User: Which surface does this nanobody cover on its target, a Roadblock/LC7 domain-containing protein from Actinomycetota?

Target: MTDQQSDSLAATLRPYRENPGVLAALLVSRDGFIVAADADQGVDVTAIAAHLGGVLDVGARLARELGQRETRHVFIELDDLTVLVSPFGDELLLALVGEAEALTCEYRLRRPPA

Starting nanobody: DVQLVESGGGLVQPGGSLRLSCAASGDTSLIFAMGWYRQAPGKQRELVATIYFLGPIEYADSVKGRFTISRDNAKNTVYLQMNSLRPEDTAVYYCNAISVARSLSLVDYWGQGTLVTVSS

Structure prediction before any mutation:
Amino acid sequence: MTDQQSDSLAATLRPYRENPGVLAALLVSRDGFIVAADADQGVDVTAIAAHLGGVLDVGARLARELGQRETRHVFIELDDLTVLVSPFGDELLLALVGEAEALTCEYRLRRPPA
Amino acid sequence: DVQLVESGGGLVQPGGSLRLSCAASGDTSLIFAMGWYRQAPGKQRELVATIYFLGPIEYADSVKGRFTISRDNAKNTVYLQMNSLRPEDTAVYYCNAISVARSLSLVDYWGQGTLVTVSS
């Protein structure tokens, strides 16, 4: 099986990084194991990865209180950065860390259907 | 395993439009990307468009501005809207899905293809 075709999972993260304001893209297990990462040299992906499962766990608890089954995305807007965390399957998550202009979460109110 | 079923191909005049659909079924929770490739007779299969989880999109240069890929997550379906069609777009169009296997390697899945013919 050593000659089976495979691509580096890190290469799958490159499309996210084509926006230079996206400083890191991480594919991480819920318990903090980094499966793949593509990040600027100054980004401590290990430190970030350790917290990402907890972010989704808090979202999951809120979802249950509201009668919902799952969190789709969590945006954390910081002073100059935004972090997007999204579940990927049952055991993985994808996280993006970017500058404010690269990753934006805007609140909006939808009009009721006519 | 993942199964992919394409639809929407056919014969169209130059300048016309077609919309392709690809529905994914089976173990779709680990699909990292879905997209379209095409193969004209005597040529190699080439990328047309890919949409990644959380939305990055890639297009071949030859189709930018004319083709649009989109995804309906509730239906696990990707669409390729093809406008301003040209005879050189004639090909069999294949849906592709890239999944992350349990071994953490990438696995490609392919549909059987749908024929698009652009001709007067």

Model: It covers a helix near the N-terminus and the neighbouring strands, including target Thr12, Pro15, Tyr16 and Phe88. Numbering is sequential along each chain, without an antibody scheme. All structures and binding outcomes here are computed, not measured. Each variant is compared with the template, the best design so far.

User: Does the F53V variant outperform the starting template?

Model: No, they are predicted to perform alike. In CDR2, valine gives up the ring's contacts with target Ser86 and Phe88, but keeps Leu94 and the backbone hydrogen bond to Tyr16. Binder Leu54 gains target Leu96, perhaps compensating.

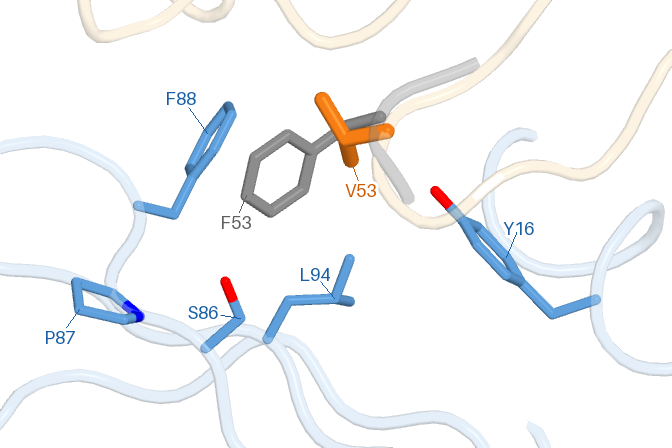
F53V near target Tyr16, Phe88 and Leu94, with the old side chain gray, the new orange and target residues blue. The close-ups each come from a single predicted structure, whose polar contacts are dashed; only those that persist from model to model count as bonds in the text.

User: Does F32L improve or worsen binding?

Model: It improves predicted binding and becomes the template. This CDR1 residue keeps target Thr12 and Phe88 but releases Tyr16, which binder Tyr52 now meets. The smaller hydrophobic side chain may let its neighbours settle better.

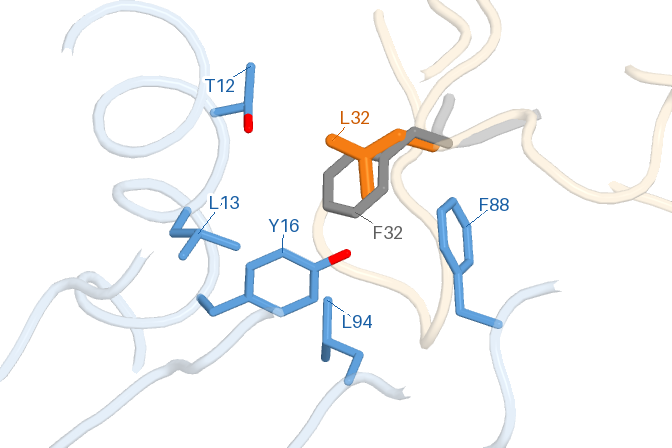
F32L among target Thr12, Tyr16 and Phe88.

User: Does binding get worse or better with L32P?

Model: Worse, the prediction suggests. Proline still touches target Thr12 and Phe88, but binder Tyr52 loses target Tyr16, and binder Val100 loses target Phe88. Proline's constrained backbone may disturb the adjacent loops.

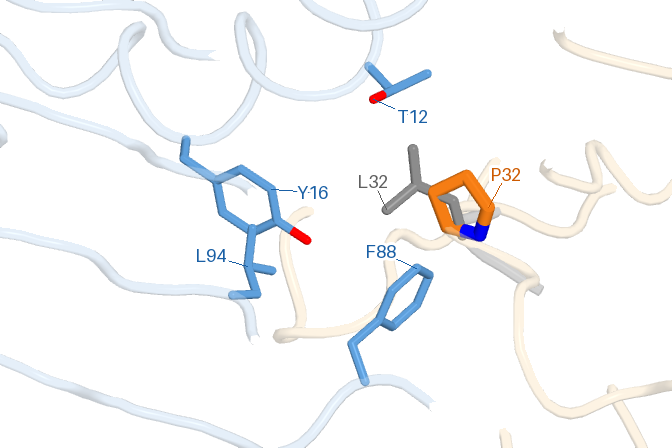
L32P beside target Thr12 and Phe88.

User: Should I expect Y52Q, L54Y and V100L together to leave binding intact, or change it?

Model: Expect a large change for the worse. In the template, Tyr52 meets target Pro15 and Tyr16, Leu54 a leucine-rich strand patch, and CDR3's Val100 target Leu9 and Phe88. The variant cannot be placed reliably, so its contacts are unknown, and no single mutation takes the blame.

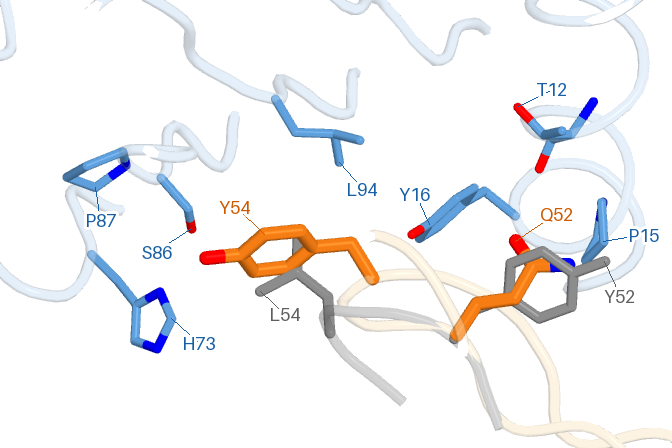
L54Y and Y52Q laid onto the template's pose, near target Pro15, Tyr16 and Ser86.

User: Tell me plainly whether I31T with Y52F helps or harms binding.

Model: Neither, really, as modelled. Binder position 31 only grazes target Phe88 either way. Phe52 keeps target Pro15 and trades Tyr16 for Thr12, suggesting that the binder's tyrosine hydroxyl is dispensable.

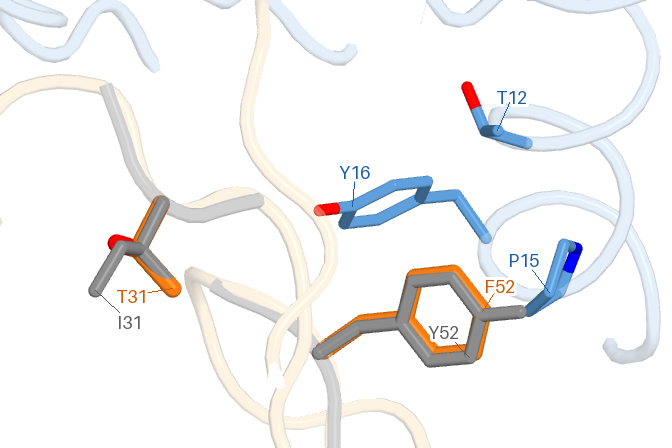
Y52F and I31T with target Thr12, Pro15 and Tyr16.

User: Does the variant with L30R and Y52W outperform the template?

Model: Yes, it is predicted to, and both mutations carry forward. Arg30 lies against target Phe88 as leucine did, while Trp52 keeps target Pro15 and swaps Tyr16 for Thr12. The broad indole may suit the helix, but phenylalanine makes the same swap without a gain, so the contacts leave the cause open.

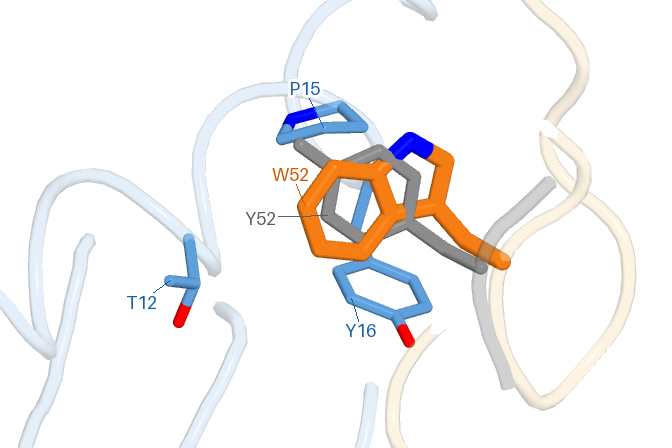
Y52W beside target Thr12, Pro15 and Tyr16.

User: Do W52R and L106K together improve or worsen binding?

Model: They worsen it in the prediction. Arg52 hydrogen-bonds to the target's Thr12 backbone and touches Pro15 and Tyr16, and CDR3's Lys106 retains target Leu9 and Thr12. However, binder Leu32 loses target Thr12. Placing charges against this largely nonpolar helix face may cost more than the hydrogen bond returns.

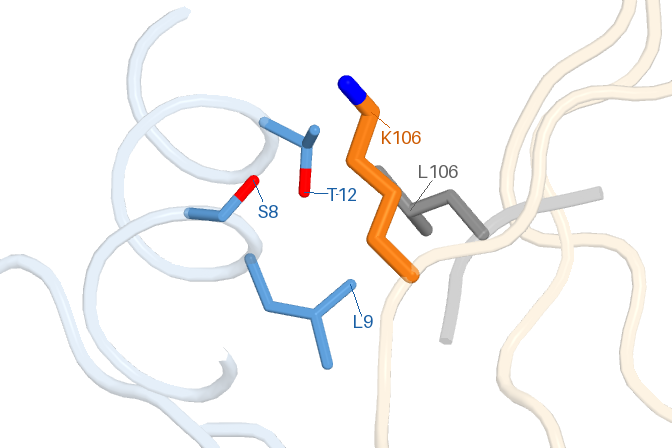
L106K beside target Ser8, Leu9 and Thr12.

User: Is binding worse or better with S29E?

Model: Most likely neither, by the prediction. This CDR1 residue bonds to target Gly89 backbone to backbone, which glutamate does too. Binder Arg30 slips off target Phe88 at no evident cost.

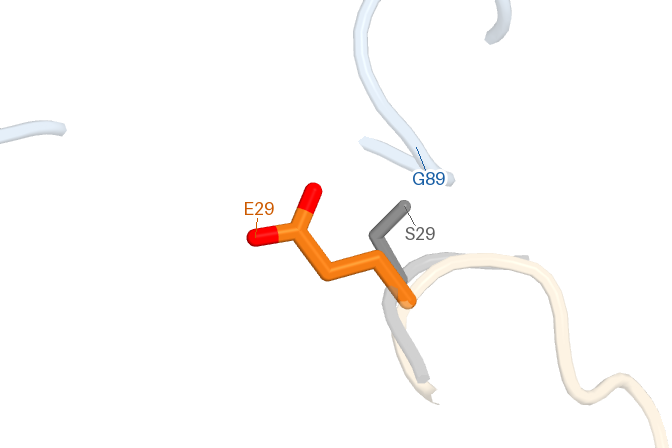
S29E next to target Gly89.

User: Should I expect A101S with R102K to change binding?

Model: Expect it to stay intact. In CDR3, position 101 has no lasting target contact either way. Lys102 loses arginine's salt bridge to target Glu91, so that pairing probably contributes little.

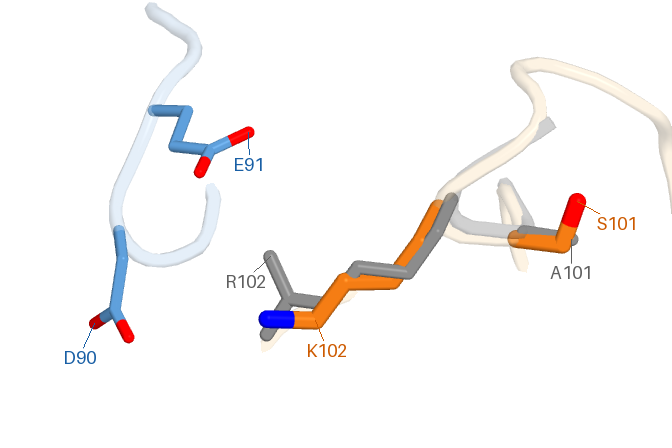
R102K and A101S with target Asp90 and Glu91.

User: Does V100F help or harm?

Model: It greatly harms predicted binding. Phenylalanine keeps valine's contact with target Phe88 and adds Leu9 and Leu27. Meanwhile, binder Leu32 gains target Tyr16 and binder Arg30 loses target Phe88. Despite the added contacts, the ring may be too bulky for this space.

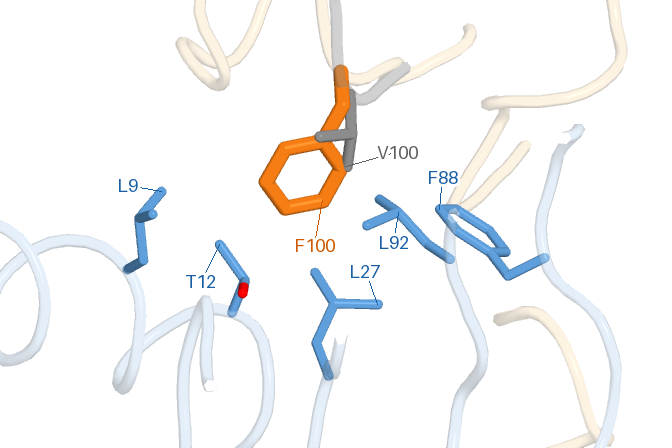
V100F among target Leu9, Leu27 and Phe88.

User: Does W52H outperform the template?

Model: No, their computed performance is similar. Histidine keeps target Pro15 but loses Thr12. Binder Leu54 leaves target Ser86 for packing and a backbone hydrogen bond with Tyr16, possibly offsetting the smaller ring.

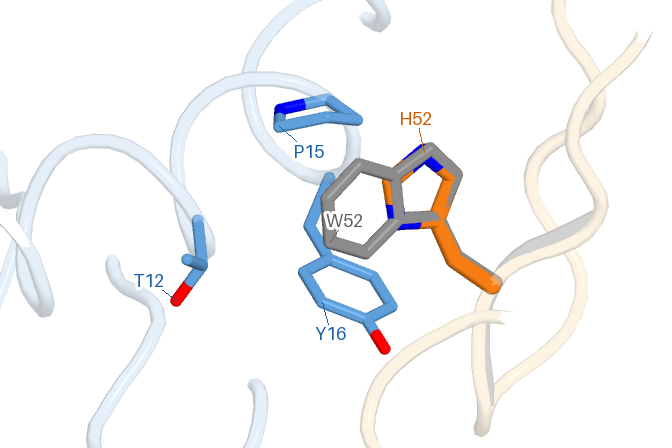
W52H beside target Thr12, Pro15 and Tyr16.

User: Can you tell me whether L54D with R102S improves or worsens binding?

Model: It sharply worsens predicted binding, leaving no dependable pose. The template's Leu54 rests on target Leu84, Ser86, Leu94 and Leu96, and its Arg102 pairs with target Glu91. Since that bridge appears dispensable, a carboxylate among leucines is the likelier problem, though L54D is not tested alone.

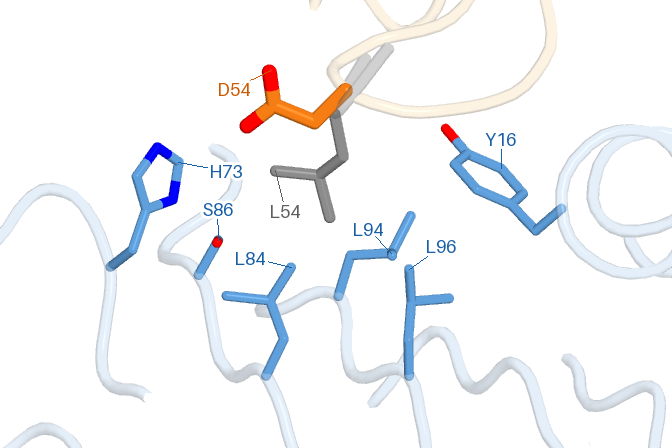
L54D laid onto the template's pose, near target Leu84, Leu94 and Leu96.

User: Does binding get worse or better with I31G, L32E and L104N?

Model: Much worse, as modelled. Gly31 loses a faint touch on target Phe88, and Glu32 loses target Thr12. CDR3's Asn104 leaves target Val35 for Leu92 and hydrogen bonds with Gln5 and Glu91. The binder shifts, breaking its backbone bonds to target Gly89 and Tyr16. Burying charge at position 32 is one plausible cause.

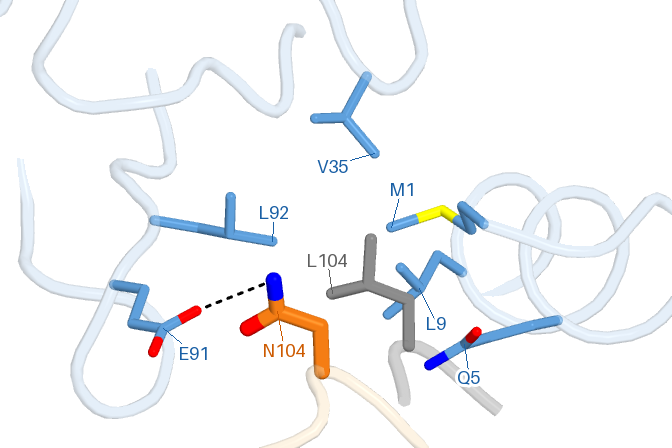
L104N near target Gln5, Val35, Glu91 and Leu92.

User: Will S29T leave binding intact, or change it?

Model: It is expected to leave it intact. Threonine keeps the backbone bond to target Gly89, although binder Arg30 loses target Phe88. As with glutamate, the side chain seems to matter little.

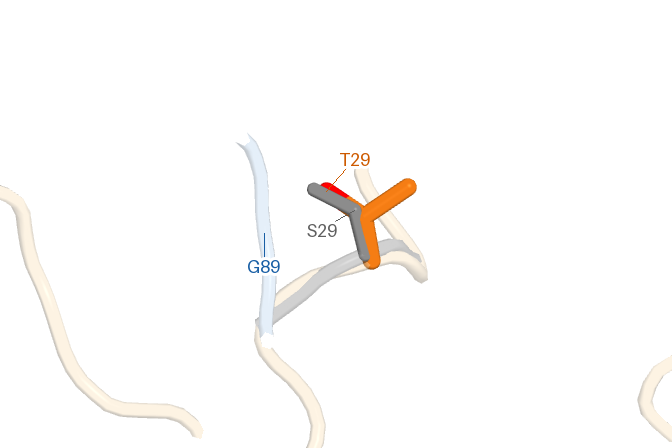
S29T next to target Gly89.

User: Tell me plainly whether I98L, A101S and L104R help or harm.

Model: They help predicted binding, and all three CDR3 mutations join the template. Leu98 newly brushes target Thr12, Ser101 still lacks a steady partner, and Arg104 lies on target Val35 as leucine did, presumably through its hydrocarbon stem. These small differences do not explain the gain or single out a mutation.

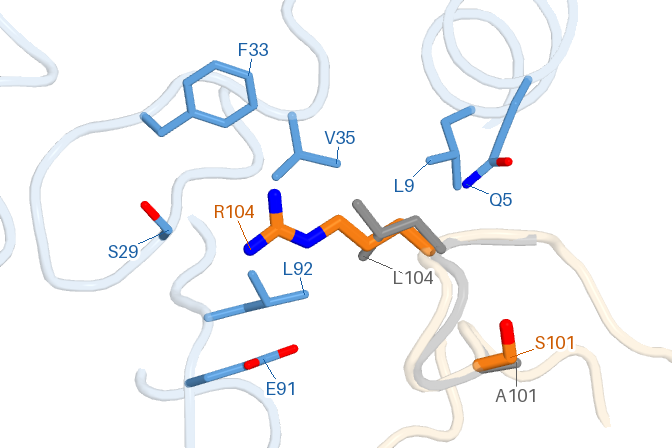
L104R and A101S with target Phe33, Val35 and Glu91.

User: Does E58L outperform that template?

Model: No, it is predicted to underperform. Either side chain at this CDR2 position only skims target Pro15, so the contacts offer no explanation.

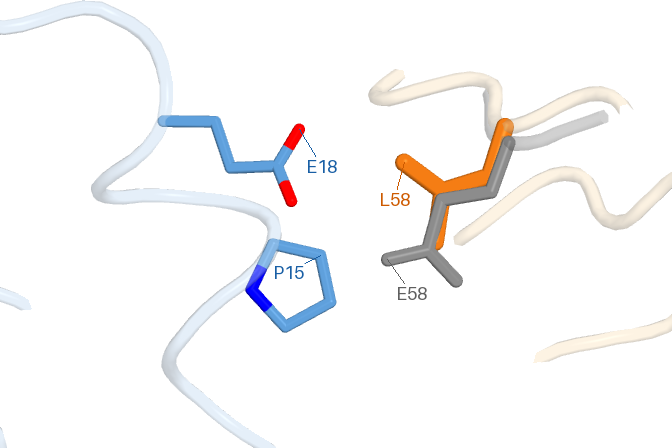
E58L near target Pro15 and Glu18.

User: Do L98Y, R104I and L106K improve or worsen binding?

Model: They worsen it greatly in the model. Tyr98 presses on target Thr12, which binder Leu32 loses, while Ile104 keeps target Val35. Lys106 abandons target Ser8, Leu9 and Thr12 for a salt bridge with Asp7, perhaps a poor trade. Both variants containing L106K fare worse, but neither isolates it.

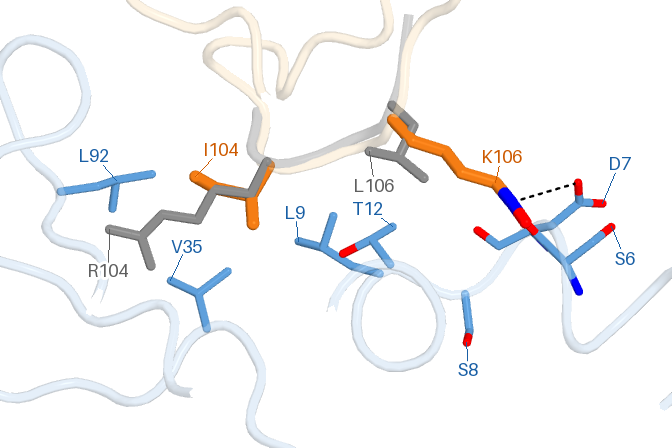
R104I and L106K with target Asp7, Leu9, Thr12 and Val35.

User: Is binding worse or better with L32W and L98T?

Model: Worse, according to the prediction. Trp32 adds target Leu13, Tyr16, Leu27 and Leu94, and binder Arg30 gains a salt bridge with target Asp90. Yet binder positions 52 and 98 lose target Thr12, and binder Val100 loses target Leu9. The large ring may displace its neighbours, though L98T could contribute.

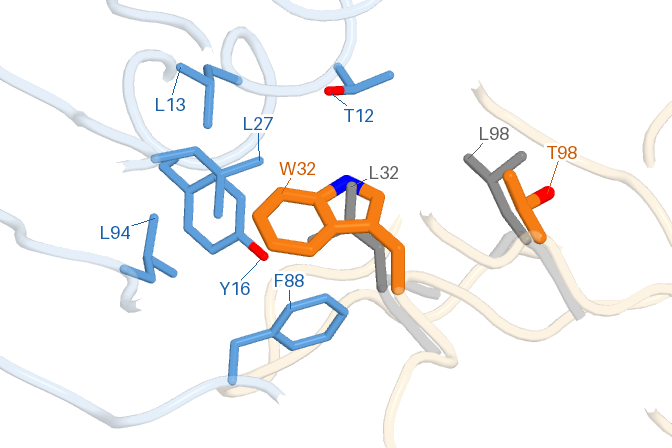
L32W and L98T among target Thr12, Tyr16, Leu27 and Phe88.

User: Which design is best overall, and what does this target want?

Model: The best carries L30R, F32L, Y52W, I98L, A101S and L104R. Its predicted binding is far better than the starting design's, with moderate confidence in the interface.

Final nanobody: DVQLVESGGGLVQPGGSLRLSCAASGDTSRILAMGWYRQAPGKQRELVATIWFLGPIEYADSVKGRFTISRDNAKNTVYLQMNSLRPEDTAVYYCNALSVSRSRSLVDYWGQGTLVTVSS

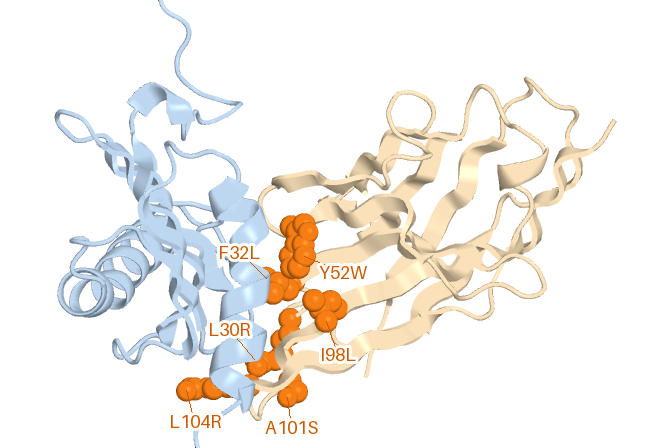
The final complex, with the target pale blue, the binder pale orange and mutated side chains as orange spheres.

The predictions favor modest-sized hydrophobic side chains at the centre: binder Leu32 and Val100 against target Phe88, binder Leu54 on the strands, and binder Leu106 along the helix. They favor a ring at binder position 52 beside target Pro15, and keeping binder Glu58. Binder positions 29 and 53 tolerate the substitutions tried while keeping their backbone bonds to target Gly89 and Tyr16, and arginine is accommodated at 30 and 104.

They disfavor proline at binder position 32 and large rings at 32 or 100. Charges at 32, 54 and 106 also look best avoided, though that evidence comes from combined mutations. Extra contacts or salt bridges alone do not ensure better predicted binding.